Engineer: The target is an acylphosphatase from an unclassified Nocardioides.

Target sequence: MSRAVEVKVSGEVQGVSFRWYAAQEAVRLELVGWIRNEPDGSVLGHFEGPTDAVEQMLAWCRDGSPSAHVSALAVRDVPLTDASDFRVDH

Starting nanobody, numbered sequentially: QVQLQESGGGLVQAGGSLRLSCAKSGRFLGLRAMGWFRQAPGKEREFVAAIIWSGGSTNYADSVKGRFTILRDKGMNTAYLQMNSLEPEDTAVYYCAANAIYDDKLGPFLFWGQGTQVTVSS

Predicted complex (target, then binder):
């Protein structure tokens, strides 16, 4: 039932409030994990929870925030953690 | 989905007391904060009180300081607003609100209840 993924979001995805909008969607879906900007210009996220909620989050990431231009998603399954919240890492 | 369910509103005489409750449903872990807002007829919604979920620190609007107390019960996932020394100017719909994002700064409240009416008569 549960799934954890790490998602690398590439494109014009930094400086466009991506992390803020993604965090809102994640908590709406009752997911836990984290999201951060990467030095290479991408956004990296960890989303963990029910499989259907994780899949909805991945669908959201394809479009991203209103000002984002997502060119690629790289998704890999990762081990479940014992995370209990959703954090925006800076 | 996080759902917030308010209770405890009603009619009270000036100088009286009421206690509002707001229960969070669902299994969402990691509430960052809960708070109360109110809206009187013809006015904008205004902040009343908030509590940070983990540490319990509180913040109040100046108009309610010393009269209202926000409390939480982490085990019941419930916030309370104890309202004492009520005045007719406290008449409003009171809304429970919550934030669940851990960030450096507390962002806007994202989840809202339906509201409960409080009426304070002279």
């Amino acid at each position: 039932m549960s799934r954890a993924v790490e998602v690398k979001v590439s494109g014009e995805v930094q400086g466009v409030s991506f992390r803020w909008y993604a965090a809102q969607e994640a908590v709406r879906l009752e997911l836990v994990g984290w999201i951060r900007n990467e030095p290479d210009g991408s956004v990296l996220g960890h989303f963990e929870g029910p499989t259907d909620a994780v899949e909805q989050m991945l669908a959201w990431c394809r479009d991203g925030s209103p000002s984002a231009h997502v060119s690629a998603l790289a998704v890999r399954d990762v081990p479940l953690t014992d995370a209990s919240d959703f954090r925006v890492d800076h | 989905q996080v759902q917030l369910q308010e209770s405890g509103g009603g009619l009270v005489q000036a100088g009286g007391s009421l206690r509002l409750s707001c229960a969070k449903s669902g299994r969402f872990l990691g509430l960052r904060a809960m708070g109360w807002f109110r809206q009187a007829p013809g006015k904008e919604r205004e902040f009343v009180a908030a509590i940070i979920w983990s540490g319990g620190s509180t913040n109040y609007a100046d108009s309610v300081k010393g009269r209202f107390t926000i409390l939480r019960d982490k085990g019941m996932n419930t916030a309370y607003l104890q309202m004492n020394s009520l005045e007719p100017e406290d008449t409003a719909v009171y809304y429970c609100a919550a934030n669940a994002i851990y960030d450096d700064k507390l962002g806007p409240f994202l989840f809202w209840g339906q509201g409960t009416q409080v009426t304070v008569s002279s």

Analyst: The structures and binding outcomes here are all computed, with no affinity measurements behind them.

Engineer: Take arginine in place of the binder's Gly26, glycine in place of Asp103 and tyrosine in place of Phe111. Is this variant predicted to bind more strongly?

Analyst: No, it appears far weaker, with no reliable pose. In the starting design, Gly26 grazes the target's Glu30, Asp103 hydrogen-bonds to target His90, and Phe111 rests on the target's helical Val27 and Arg28. Glycine cannot make that side-chain bond, but no mutation can be blamed individually.

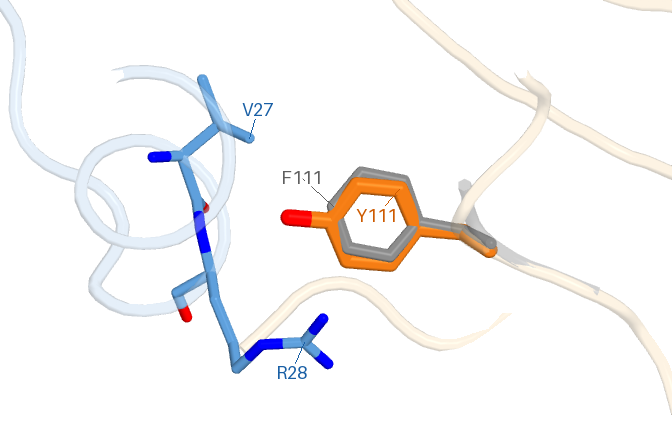
Tyrosine in place of Phe111, overlaid on the earlier pose near target Val27 and Arg28, with the old side chain gray, the new orange and target residues blue. Dashes in these pictures mark polar contacts in a single prediction; the text follows the consensus of the predictions, so the two can differ.

Engineer: Would valine in place of Asp103, serine in place of Asp104 and tyrosine in place of Phe111 count as affinity-maturing?

Analyst: No, predicted affinity erodes sharply, and placement is uncertain. Valine cannot reproduce Asp103's bond to target His90, which Asp104 only brushes. Both trials also share Tyr111, so the cause remains open.

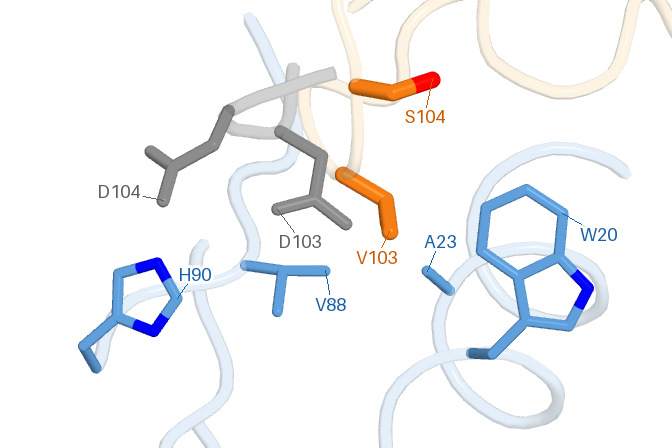
Valine in place of Asp103 and serine in place of Asp104, with target Val88 and His90.

Engineer: What's the binding outcome of tryptophan in place of Tyr102?

Analyst: A predicted reduction, with no trustworthy pose. Tyr102, in CDR3, lies against target Asp85 and Arg87 while its backbone pairs with Phe86 and Val88 of a target strand. The larger ring may not fit without disturbing that pairing.

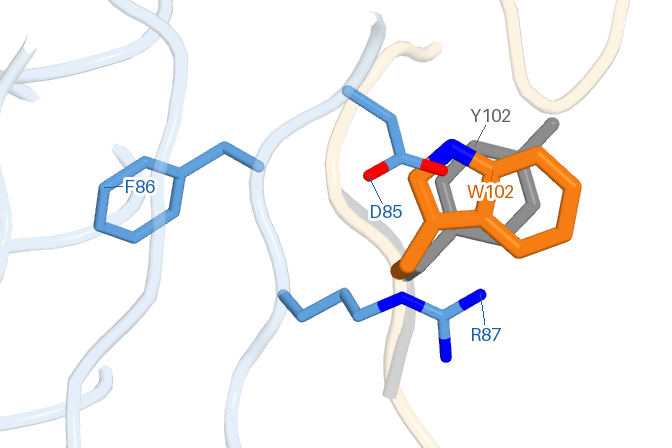
Tryptophan in place of Tyr102, beside target Asp85, Phe86 and Arg87.

Engineer: Rank phenylalanine in place of Tyr102 against the parent, our best design so far. Which binds more strongly?

Analyst: The variant is predicted to be much stronger and becomes the parent. Phe102 keeps tyrosine's contacts and adds packing on target Phe86. Without the hydroxyl, the ring may settle more closely against the strand. The binder's Arg27 also gains contacts with target Glu30 and Pro50.

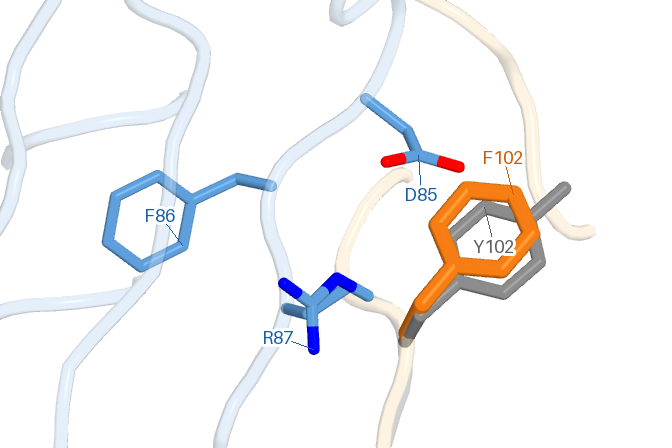
Phenylalanine in place of Tyr102, beside target Asp85, Phe86 and Arg87.

Engineer: With tyrosine in place of Phe28, proline in place of Leu29 and serine in place of Gly30, is CDR1 predicted to bind more strongly?

Analyst: Yes, far more strongly, and all three carry forward. In the parent, Phe28 touches target Ser84 and Leu29 touches target Val27. Tyr28 adds target Val32, and Pro29 adds Glu30. Ser30 keeps glycine's backbone pairing with Ser84, adds side-chain bonds to it and touches target Asp85. The binder's Gln1 and Arg27 lose their bonds to Glu30. Proline may stiffen the loop, though this trial cannot apportion credit.

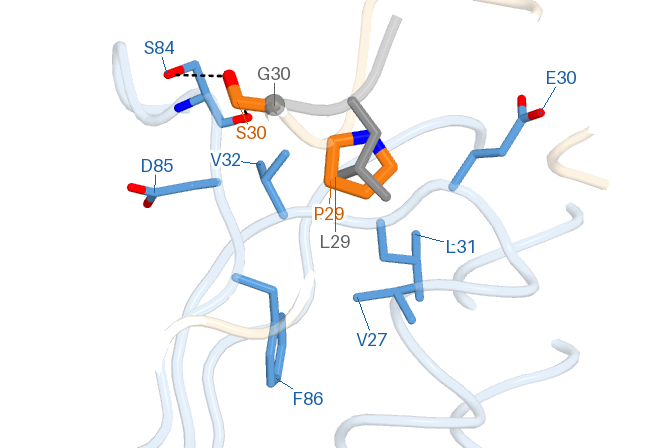
Proline in place of Leu29 and serine in place of Gly30, with target Val27, Glu30, Ser84 and Asp85.

Engineer: Would methionine in place of Tyr28 mature affinity?

Analyst: No, predicted affinity falls. Methionine reaches the same target residues, Val32 and Ser84, so the contacts don't explain it. Perhaps a rigid ring fits better than a flexible chain.

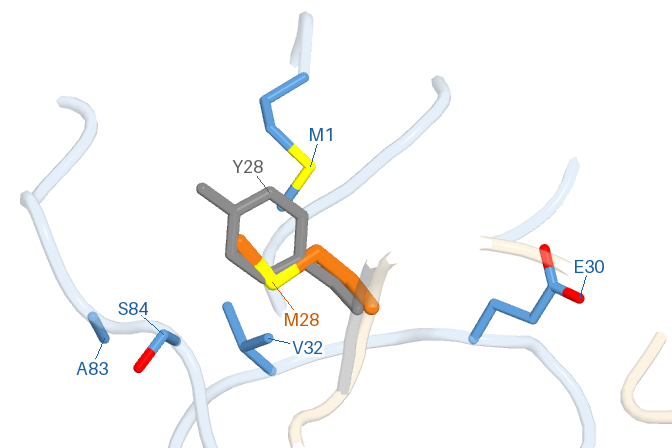
Methionine in place of Tyr28, near target Val32 and Ser84.

Engineer: What comes of glutamate in place of Phe102, tyrosine in place of Asp103 and lysine in place of Phe111?

Analyst: A large predicted reduction, without a credible pose. Two rings that pack on the target become charged, and Lys111 would plausibly be repelled by target Arg28. The aspartate that bonds to His90 goes too.

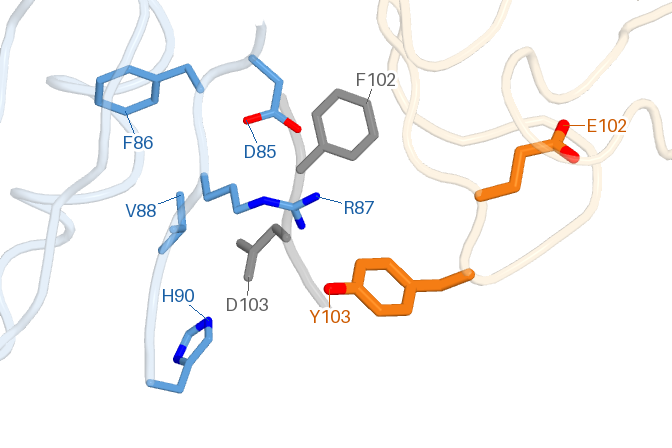
Glutamate in place of Phe102 and tyrosine in place of Asp103, overlaid on the earlier pose along target Asp85 to Val88 and His90.

Engineer: Rank proline in place of Ser30, leucine in place of Phe102 and asparagine in place of Asp103 against the parent.

Analyst: The parent is predicted to bind much more strongly, and the variant has no dependable placement. Proline lacks a backbone NH, which could break the pairing with target Ser84. Leucine gives up the ring against the target strand, and asparagine the charge near His90. Any of these could matter.

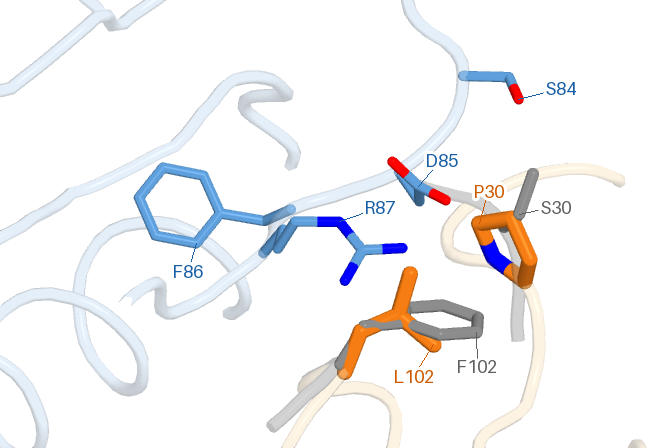
Leucine in place of Phe102 and proline in place of Ser30, along target Ser84 to Arg87.

Engineer: Is alanine in place of Ser30 predicted to bind more strongly?

Analyst: No, it appears comparable, so serine stays. Alanine loses the side-chain bonds to target Ser84 but keeps the backbone pairing and Asp85 contact, while the binder's Gln1 regains its bond to target Glu30. The hydroxyl therefore seems dispensable.

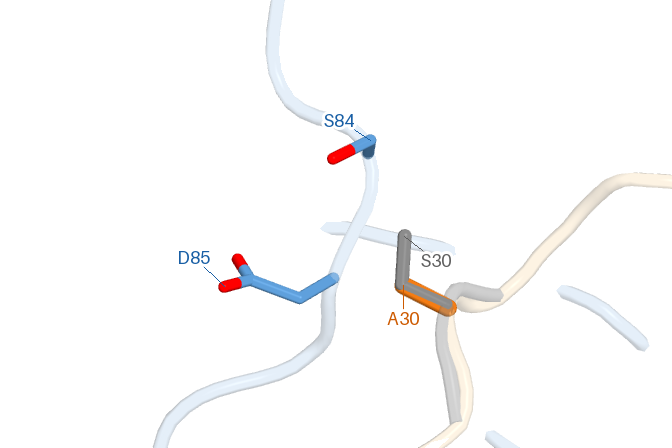
Alanine in place of Ser30, beside target Ser84 and Asp85.

Engineer: Would valine in place of Pro29 be affinity-maturing?

Analyst: No, modelled affinity erodes badly. Proline sits against target Val27 and Glu30, whereas valine leaves both and just skims target Ser84. The binder's Tyr28 also loses Ser84, suggesting that proline holds its neighbor in position.

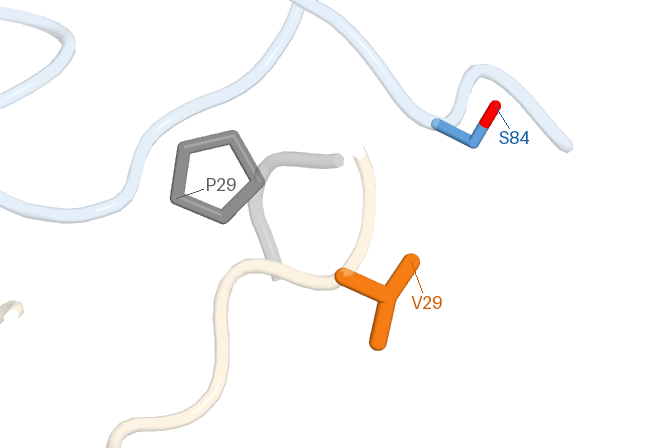
Valine in place of Pro29 near target Ser84, with the old binder overlaid on the new pose.

Engineer: What's the outcome of histidine in place of Ser30?

Analyst: A steep predicted reduction. Histidine still touches and hydrogen-bonds to target Ser84, but the backbone-to-backbone pairing and Asp85 contact disappear. Since alanine keeps both, the ring is probably too bulky.

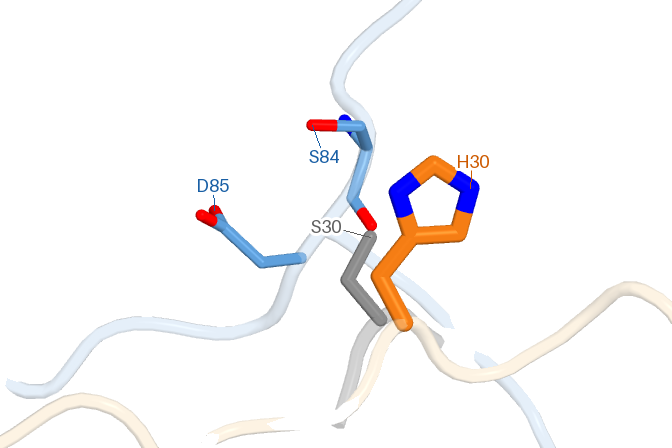
Histidine in place of Ser30, beside target Ser84 and Asp85.

Engineer: Which binds more strongly, the parent or methionine in place of Ile101?

Analyst: The parent, by a wide predicted margin, and the variant's pose is unresolved. Ile101 nestles against Ala23, Gln24 and Val27 on the target helix. Methionine is also hydrophobic, so isoleucine's compact, branched shape likely matters.

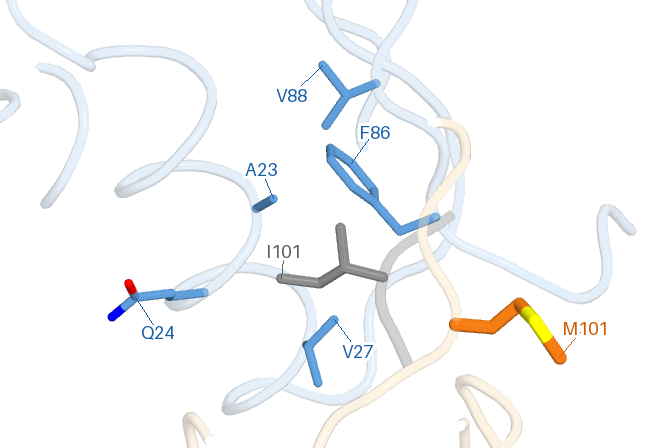
Methionine in place of Ile101, near target Ala23, Gln24 and Val27.

Engineer: Take alanine in place of Tyr28, lysine in place of Pro29 and glycine in place of Pro108. Is stronger binding predicted?

Analyst: No, it appears far weaker, with no convincing pose. Alanine removes the ring on target Val32, lysine the proline on target Val27, and glycine the proline on target Trp20. Losing both prolines may also loosen CDR1 and CDR3.

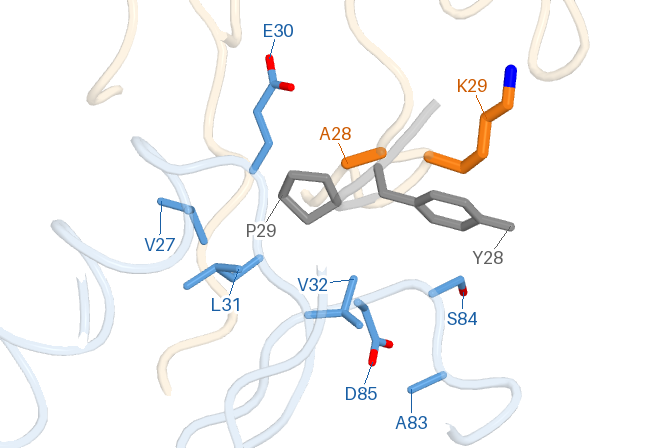
Lysine in place of Pro29 and alanine in place of Tyr28, overlaid on the earlier pose near target Val27, Glu30, Val32 and Ser84.

Engineer: Would aspartate in place of Ser30, methionine in place of Asp104 and isoleucine in place of Phe111 mature affinity?

Analyst: No, computed affinity drops heavily. Asp30 keeps the pairing with target Ser84 but leaves target Asp85, possibly through charge repulsion. Ile111 keeps target Val27 but loses Arg28, and the binder's Ile101 slips off Val27. Gains, including Met104 packing on target His90, apparently don't compensate.

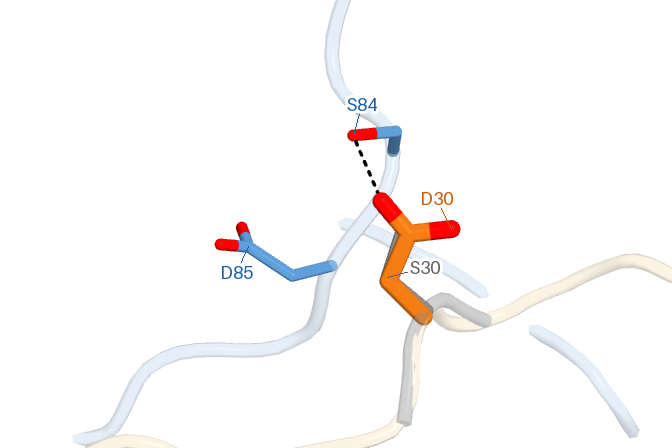
Aspartate in place of Ser30, beside target Ser84 and Asp85.

Engineer: What's the outcome of methionine in place of Tyr28, histidine in place of Phe102 and glycine in place of Asp104?

Analyst: A large predicted reduction, with placement in doubt. Met28 is already unfavorable alone. Histidine puts a polar ring where phenylalanine meets target Phe86, and Gly104 may make CDR3 floppier, but neither is tested separately.

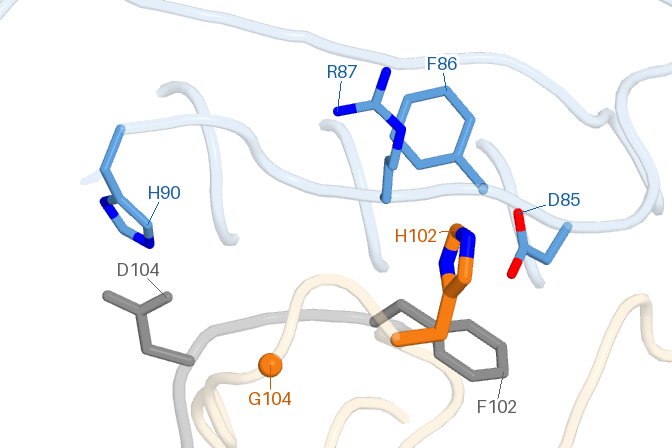
Histidine in place of Phe102 and glycine in place of Asp104, with target Asp85, Phe86, Arg87 and His90.

Engineer: Rank threonine in place of Tyr28, leucine in place of Ile101 and tyrosine in place of Asp103 against the parent.

Analyst: The parent is expected to bind far more strongly, and no firm pose emerges for the variant. Threonine shortens the reach toward target Val32, leucine shifts the branch facing the target helix, and tyrosine replaces His90's acidic partner. Their effects can't be separated.

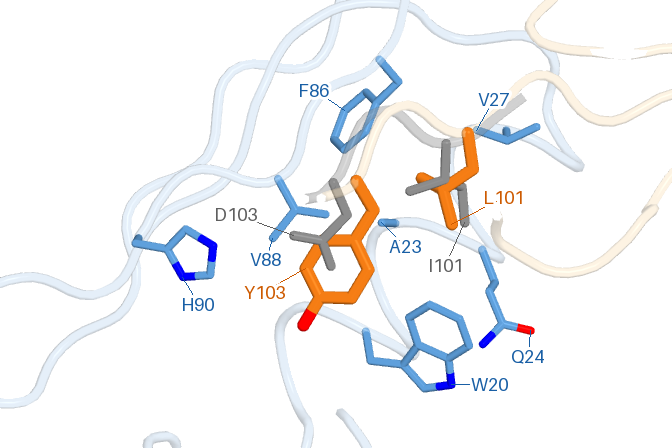
Leucine in place of Ile101 and tyrosine in place of Asp103, with target Ala23, Gln24, Val27, Val88 and His90.

Engineer: Which design comes out best overall?

Analyst: The one carrying Tyr28, Pro29, Ser30 and Phe102. It is predicted to bind far better than the start, with a confidently modelled interface.

Final sequence: QVQLQESGGGLVQAGGSLRLSCAKSGRYPSLRAMGWFRQAPGKEREFVAAIIWSGGSTNYADSVKGRFTILRDKGMNTAYLQMNSLEPEDTAVYYCAANAIFDDKLGPFLFWGQGTQVTVSS

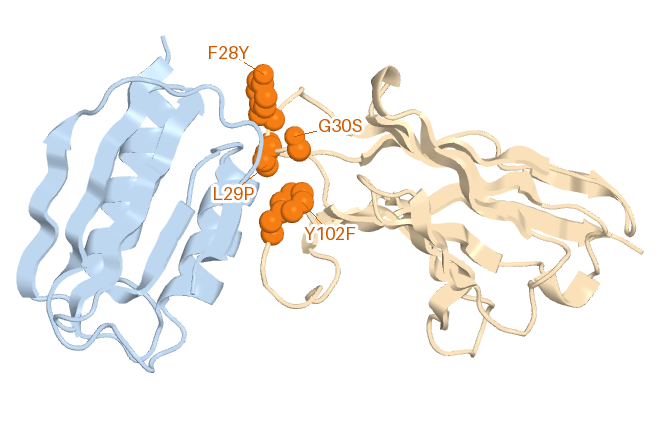
The final complex, with the target pale blue, the binder pale orange and side chains that differ from the start as orange spheres.

Engineer: What does this target want from a binder?

Analyst: The predictions favor backbone pairing at two places: binder position 102 with target Phe86 and Val88, and binder position 30 with target Ser84. Phenylalanine suits 102 better than tyrosine or tryptophan, while 30 favors small serine or alanine. Tyr28 and Pro29 fit the surface around target Val27, Glu30 and Val32.

The target helix takes hydrophobic packing from the binder's Ala100, Ile101, Pro108, Leu110 and Phe111. The binder's Asp103, bonded to target His90, looks worth keeping, though it and Phe111 change only alongside other mutations. The predictions argue against extra bulk at 30 or 102, methionine at 28 or 101, and giving up Pro29.